# Nanobody changes at the surface of a DUF5615 protein

The nanobody covers a surface near the C-terminus of a DUF5615 domain-containing protein from Micromonosporaceae: the end of a helix, a loop, a short strand and the tail. All structures here are modeled, so read every effect on binding as a prediction rather than a measurement.

Target sequence: MTGLLLGEMYPPSLAQQLRDAGHDAVAVLDIEVGLASKTDEDVLAWAARNNRCVVTENVADFLRLAHQGAGHAGLILVTRRRFPRTRSGLHRLGKALTDFLSTETPPGRDQILWLPDS

Starting nanobody: QVQLVESGGALVQPGGSLRLSCAASGRTLSTYTVRWYRQAPGKEREWVAYINFRGNYILYEDSVKGRFTISRDDARNTVYLQMNSLKPEDTAVYYCAAGAWEGNIWEWYWGQGTQVTVSS

Predicted starting complex, target first:
Amino acid sequence: MTGLLLGEMYPPSLAQQLRDAGHDAVAVLDIEVGLASKTDEDVLAWAARNNRCVVTENVADFLRLAHQGAGHAGLILVTRRRFPRTRSGLHRLGKALTDFLSTETPPGRDQILWLPDS
Amino acid sequence: QVQLVESGGALVQPGGSLRLSCAASGRTLSTYTVRWYRQAPGKEREWVAYINFRGNYILYEDSVKGRFTISRDDARNTVYLQMNSLKPEDTAVYYCAAGAWEGNIWEWYWGQGTQVTVSS
Repeated sequence: MTGLLLGEMYPPSLAQQLRDAGHDAVAVLDIEVGLASKTDEDVLAWAARNNRCVVTENVADFLRLAHQGAGHAGLILVTRRRFPRTRSGLHRLGKALTDFLSTETPPGRDQILWLPDS
Repeated sequence: QVQLVESGGALVQPGGSLRLSCAASGRTLSTYTVRWYRQAPGKEREWVAYINFRGNYILYEDSVKGRFTISRDDARNTVYLQMNSLKPEDTAVYYCAAGAWEGNIWEWYWGQGTQVTVSS
């Protein structure tokens, strides 16, 4: 199963929630990952090399990078309005990711998913 | 493009049953996965049930397991949600959503919703 890389706006505890639900997830902010303060371009390139789908609310920058032609290992796009970065919003985000991933293959090479309301 | 219309929502007493329909037009549902969602007043929309395009993989949210049944009838281009043992907390607008990969983008198609009210 393709692993996830949660963008820098998300806490490592969200990655832990996903791992507790049985998904391979790491966060940009995980110390072992070493991506804190890296650019969106660096993050996407790292994710591609490590076969990880990026989860991000930085929609415009990641769509621009995807259109500029370097391949990627998948993108899941999240809106802050639907999933605010409060305790309850992050819990809902984790549940929405788990619900989709339990029923569908995560985005693969050059595929993009806008995460649904849930 | 696929258009979805939900129907069957009604006022019902606790313990009652309803069957919701999600009828598609424009394209067949046979290549789409279908999900039911619901949204109670003042709350966020939540997932309720899932059926894959073949109809042989089905999942339910924990609070509805054993009470709700999702099914599909591709000949009628319709997905159903049979709701038994209804409770006041099931009160919500119910939406169906169809999804599939179209090229490199996952596309979602949503209905307008149907109101279910369970009142004592």

Initially, the binder's CDR3 lies along the target strand around Ile112, while CDR1 and CDR2 meet target Thr103 and Glu104. Each design is compared with its parent, the best design so far.

## Arginine in place of Tyr50, phenylalanine in place of Leu59

The calculation has no real preference between this design and the parent, which stays. In CDR2, Tyr50 rests against target Thr103 and hydrogen-bonds to Glu104, whereas arginine bonds to Thr103 and forms a salt bridge with target Asp99. Phenylalanine leans on Thr103, which leucine only grazes. The pose shifts and binder Arg35 loses its hydrogen bond and salt bridge to Thr103 and Glu104, so gains and losses may cancel.

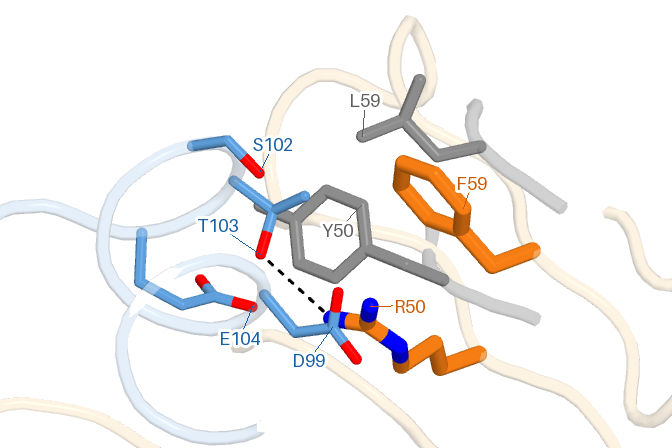
Arginine in place of Tyr50 and phenylalanine in place of Leu59, with old side chains gray, new ones orange, and target Asp99, Ser102, Thr103 and Glu104 blue. Dashes in these pictures mark polar contacts in a single prediction; the description keeps to bonds found in a majority of the models.

## Aspartate in place of Asn56

This change is strongly disfavored by the calculation. Asn56, in CDR2, has no lasting target contact, yet adding a negative charge here leaves no reliable pose. The contacts do not explain why.

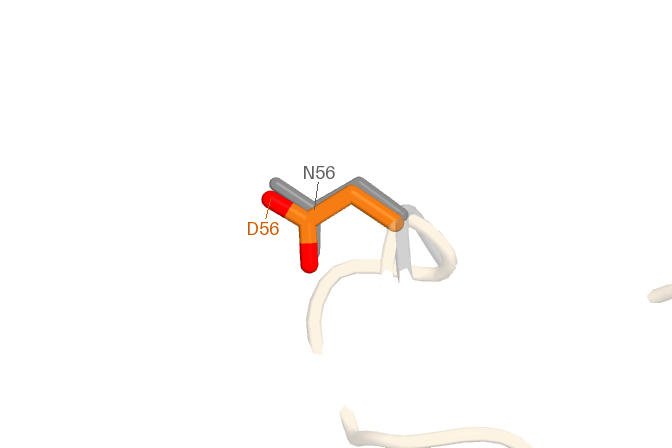
Aspartate in place of Asn56, overlaid on the parent's pose.

## Glutamine in place of Tyr50

The calculation heavily disfavors glutamine, and the binder's placement becomes uncertain. Glutamine can hydrogen-bond, but may be unable to reproduce tyrosine's fit against target Thr103 and Glu104, and it lacks arginine's compensating charge.

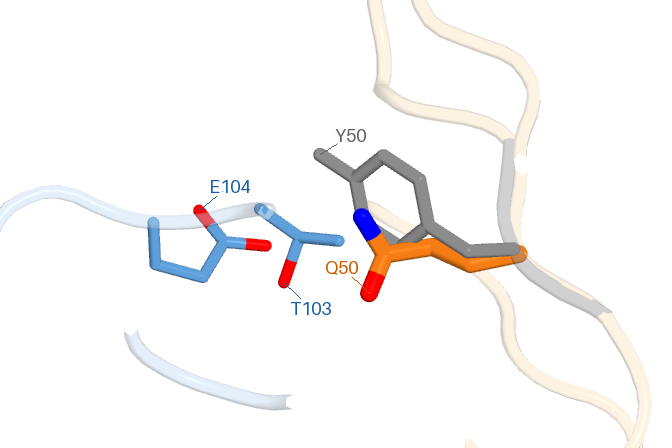
Glutamine in place of Tyr50, on the parent's pose beside target Thr103 and Glu104.

## Tyrosine in place of Asn104

Tyrosine is disfavored by a wide margin. The binder's Asn104, in CDR3, nestles against target Asp110 and Gln111 and shares a backbone hydrogen bond with Ile112. The variant has no dependable pose, perhaps because the ring disturbs that backbone pairing.

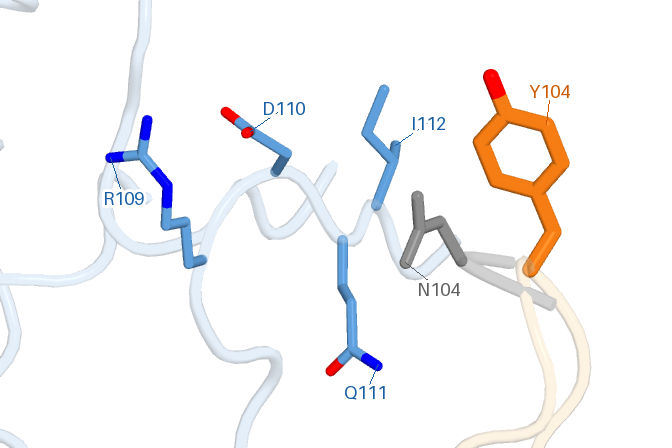
Tyrosine in place of Asn104, with target Arg109, Asp110, Gln111 and Ile112.

## Leucine in place of both Ile105 and Trp106

Together these changes are strongly disfavored, with no convincing complex. In the parent's CDR3, Ile105 touches target Ile112, while Trp106 covers target Phe100, Glu104 and Leu113 and pairs with the Ile112 backbone. Losing the broad ring is a plausible cause, but neither change is tested alone.

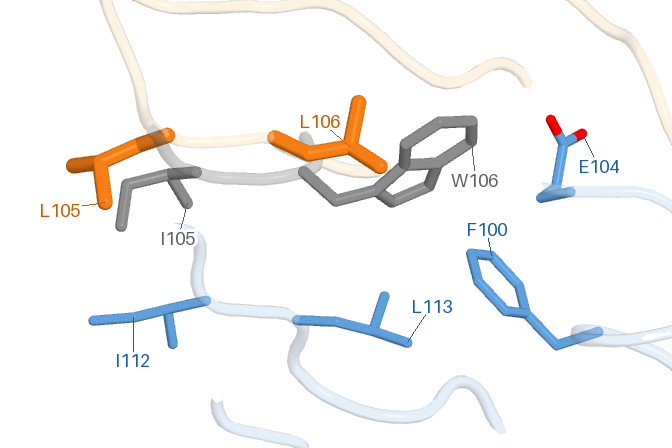
Leucine in place of Ile105 and Trp106, on the parent's pose with target Phe100, Glu104, Ile112 and Leu113.

## Lysine in place of Thr33, tyrosine in place of Trp101

The calculation sharply disfavors this pair. Thr33 in CDR1 hydrogen-bonds to target Glu104, and Trp101 in CDR3 lies against target Pro107, Gln111 and Ile112. Although lysine could complement the glutamate's charge, no trustworthy pose emerges, and either change could be responsible.

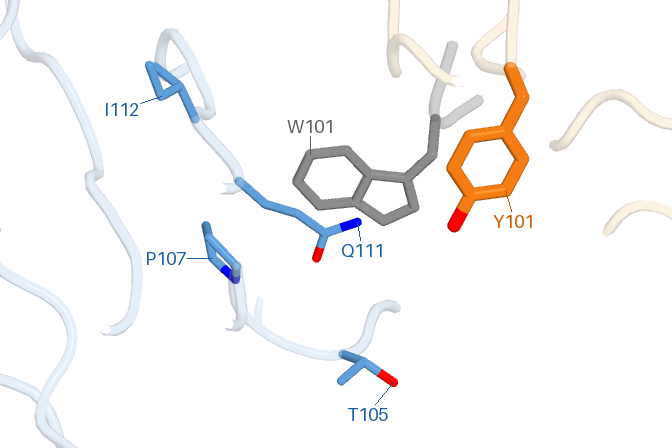
Tyrosine in place of Trp101 from the paired change, on the parent's pose with target Thr105, Pro107, Gln111 and Ile112.

## Tyrosine in place of Trp101

Alone, this change is also strongly disfavored, so it suffices to unsettle the modeled complex. A single ring probably cannot span target Pro107, Gln111 and Ile112 as tryptophan's fused rings do. The lysine's own effect remains unknown.

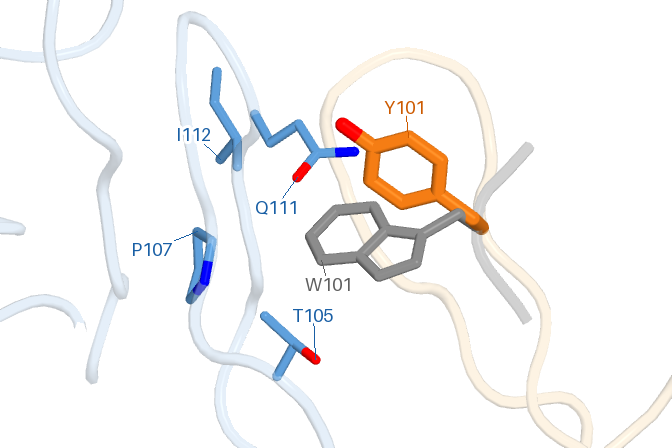
Tyrosine in place of Trp101, overlaid on the parent near target Thr105, Pro107, Gln111 and Ile112.

## Lysine in place of Asn104

Lysine is heavily disfavored by the calculation. A positive charge beside target Asp110 looks attractive, but the binder cannot be placed reliably. Asparagine's compact fit may matter more than charge pairing.

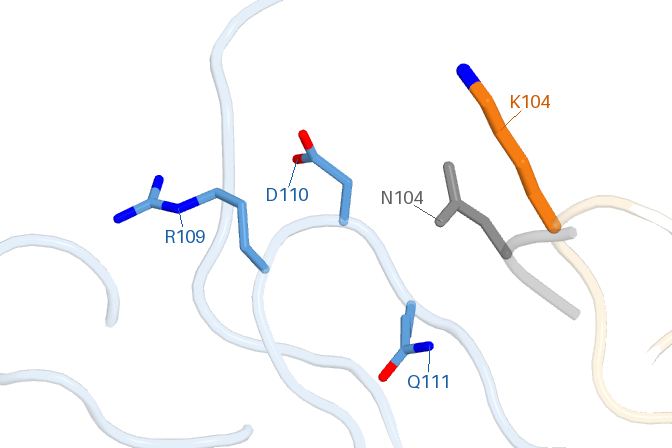
Lysine in place of Asn104, on the parent's pose with target Arg109, Asp110 and Gln111.

## Tryptophan in place of Asn104

The calculation strongly disfavors this design and finds no clear pose. Like tyrosine, tryptophan may be too bulky where asparagine fits against target Asp110 and Gln111.

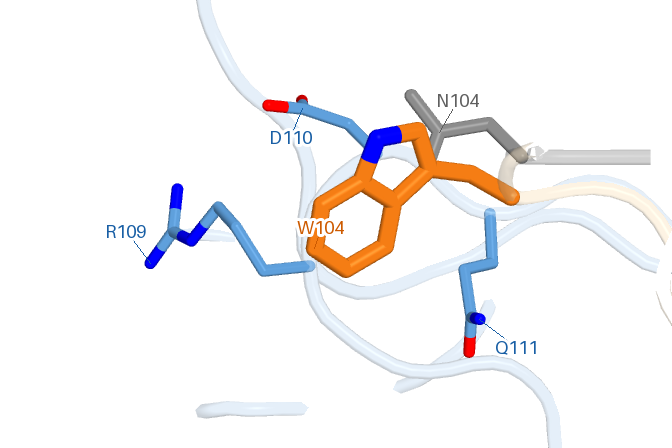
Tryptophan in place of Asn104, on the parent's pose with target Arg109, Asp110 and Gln111.

## Threonine in place of Trp108

Threonine is greatly disfavored. In CDR3, Trp108 contacts target Phe100, Leu113 and Pro116 and hydrogen-bonds to the backbone of target Trp114. A small polar side chain may suit this hydrophobic patch poorly, and the variant has no settled pose.

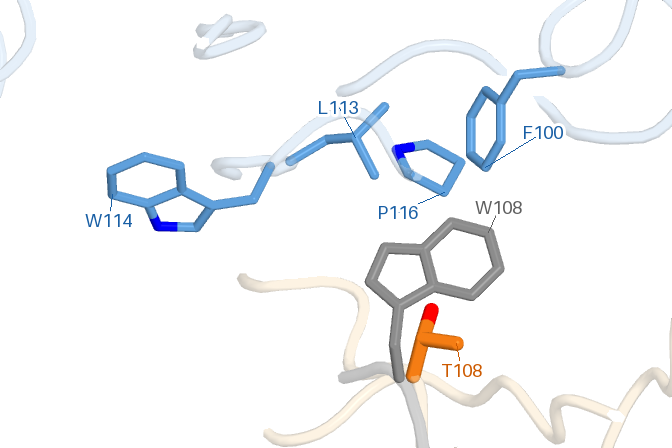
Threonine in place of Trp108, on the parent's pose with target Phe100, Leu113, Trp114 and Pro116.

## Isoleucine in place of Thr31, tyrosine in place of Glu107

This design is favored by the calculation and becomes the parent. Neither position, in CDR1 and CDR3 respectively, contacts the target consistently before or after. Elsewhere, binder Trp101 gains a hydrogen bond to the target's Thr105 backbone, the backbone of binder Gly103 bonds to target Gln111, and binder Thr33 settles against target Glu104. Binder Ile105 loses contact with target Ile112. The benefit may come indirectly through loop shape, and cannot be assigned to either change.

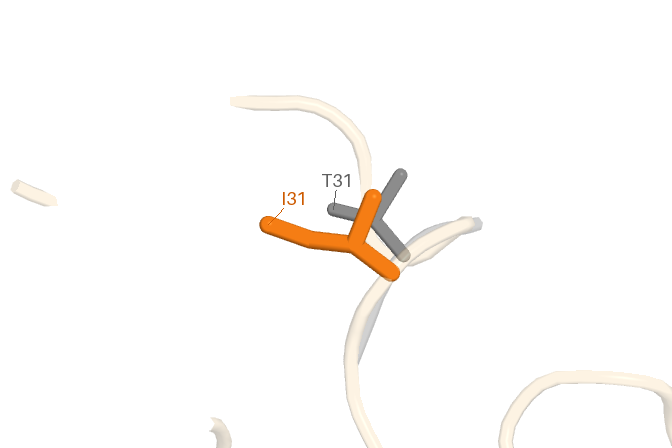
Isoleucine in place of Thr31, with no target residue near enough to show.

## Asparagine in place of Arg35, threonine in place of Asn104

The pair is strongly disfavored, leaving no credible pose. Arg35 in CDR1 hydrogen-bonds to target Thr103 and forms a salt bridge with target Glu104, which neutral asparagine cannot do. Branched threonine might also disturb pairing with the target strand; the effects cannot be separated.

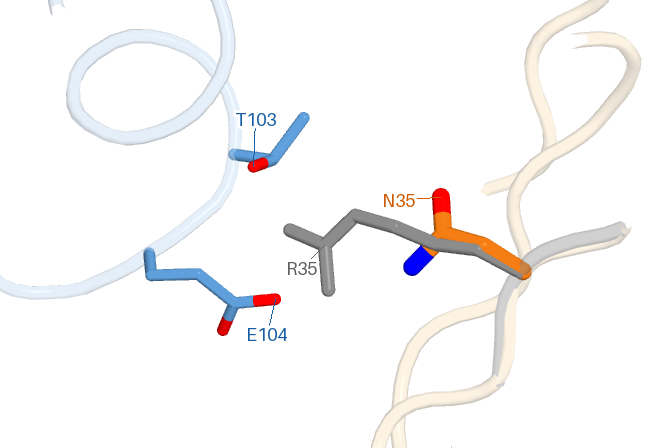
Asparagine in place of Arg35, on the parent's pose with target Thr103 and Glu104.

## Serine in place of Thr33

The calculation favors serine, which is carried forward. It keeps the hydrogen bond to target Glu104 while giving up threonine's packing there. The hydroxyl appears to be the useful part, though the contacts do not show why dropping the methyl helps.

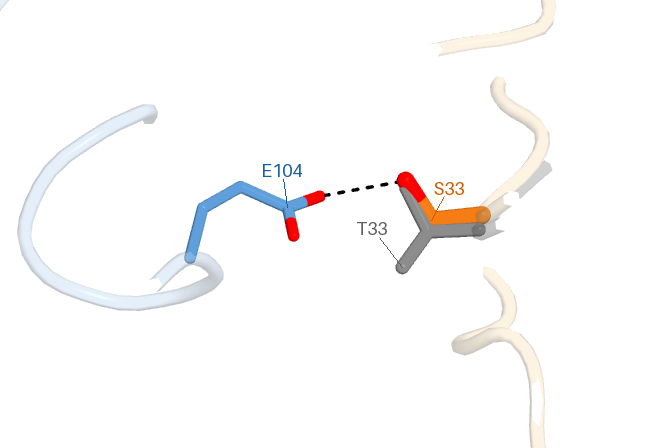
Serine in place of Thr33, beside target Glu104.

## Phenylalanine in place of Trp101

Phenylalanine is sharply disfavored and gives no reliable complex. It offers less surface to target Pro107, Gln111 and Ile112 and has no ring NH for the Thr105 backbone. As with tyrosine, being aromatic seems insufficient.

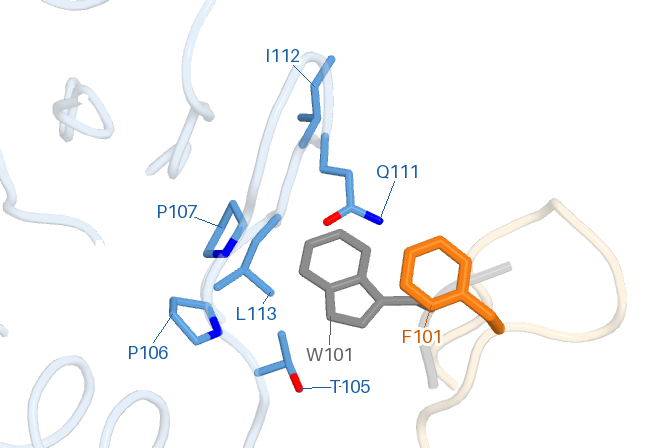
Phenylalanine in place of Trp101, on the parent's pose near target Thr105, Pro107, Gln111 and Ile112.

## Tyrosine in place of Arg35

By a large margin, the calculation disfavors this change, and the pose is uncertain. Tyrosine cannot replace arginine's salt bridge to target Glu104, suggesting that a long, positive side chain matters here.

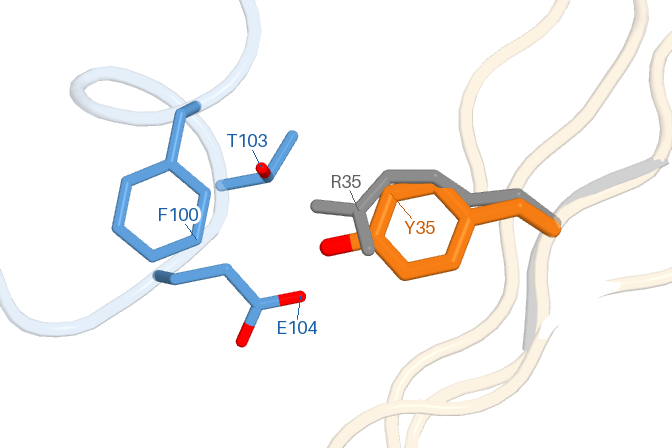
Tyrosine in place of Arg35, on the parent's pose with target Phe100, Thr103 and Glu104.

## Leucine in place of Trp108

Leucine is favored by the calculation and joins the parent. It only brushes target Pro116, giving up tryptophan's contacts with target Phe100, Leu113 and Trp114. Binder Trp101 now reaches Leu113, while binder Arg35, Glu44 and Arg45 each lose a contact. These shifts do not readily explain the gain. The contrast with threonine, tried in an earlier parent, suggests that hydrophobic character matters.

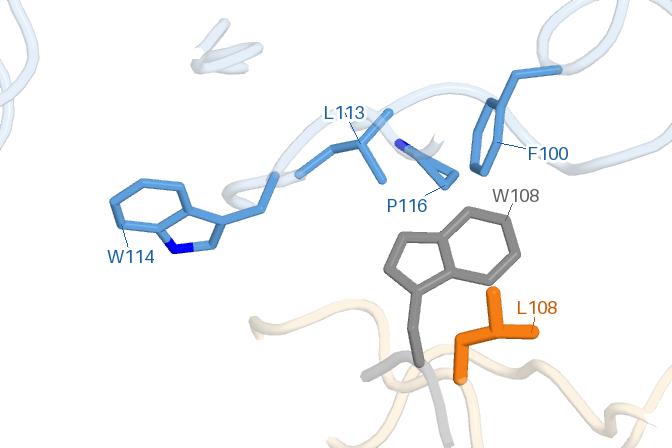
Leucine in place of Trp108, with target Phe100, Leu113, Trp114 and Pro116.

## Tyrosine in place of Trp106

This design comes out about even, so the parent stays. Tyrosine preserves the packing against target Phe100, Glu104 and Leu113, hydrogen-bonds to Glu104, and makes a backbone bond with Ile112 that the current parent lacks. The binder also gains contacts with the target's tail, but its Arg35 loses the bond to target Thr103. Either ring seems to fit.

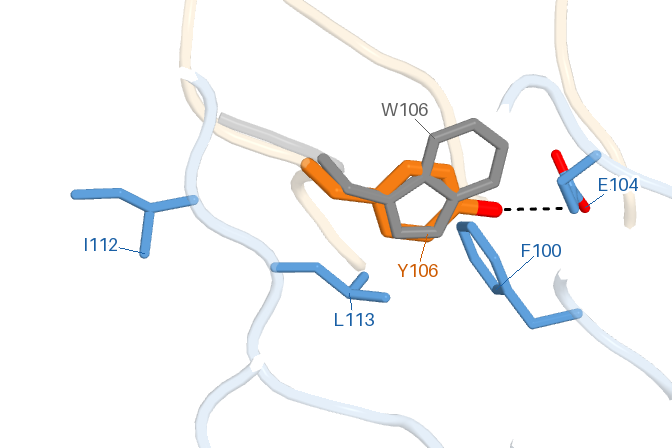
Tyrosine in place of Trp106, with target Phe100, Glu104, Ile112 and Leu113.

## The resulting design and what the target wants

The best design has isoleucine in place of Thr31, serine in place of Thr33, tyrosine in place of Glu107 and leucine in place of Trp108. It is strongly favored over the start, with a confidently predicted interface.

Final nanobody: QVQLVESGGALVQPGGSLRLSCAASGRTLSIYSVRWYRQAPGKEREWVAYINFRGNYILYEDSVKGRFTISRDDARNTVYLQMNSLKPEDTAVYYCAAGAWEGNIWYLYWGQGTQVTVSS

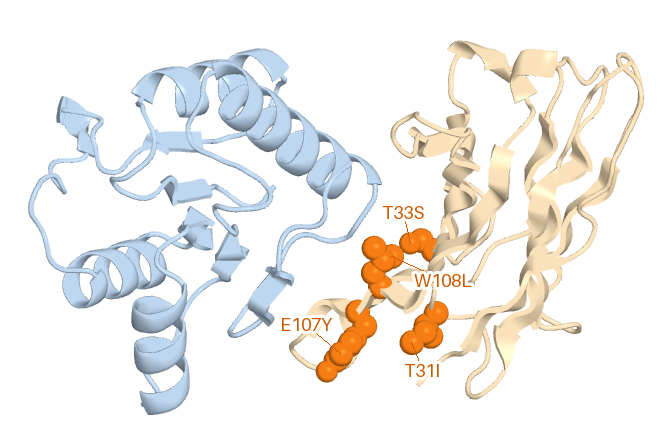
The final complex, with the target pale blue, the binder pale orange and the changed side chains as orange spheres.

Around target Thr103 and Glu104, the predictions favor polar partners on the binder: a small hydroxyl at Ser33, a positive charge at Arg35, and Tyr50 for packing and hydrogen bonding. Along the target's loop and strand, they favor the binder's broad Trp101, backbone hydrogen bonds from Gly103 and compact Asn104, and tryptophan or tyrosine at 106. At the margin they favor leucine at binder position 108, with Ile31 and Tyr107 supported only as a pair.

They disfavor smaller rings at binder position 101, bulky or long side chains at 104, tyrosine at 35, glutamine at 50, aspartate at 56 and threonine at 108.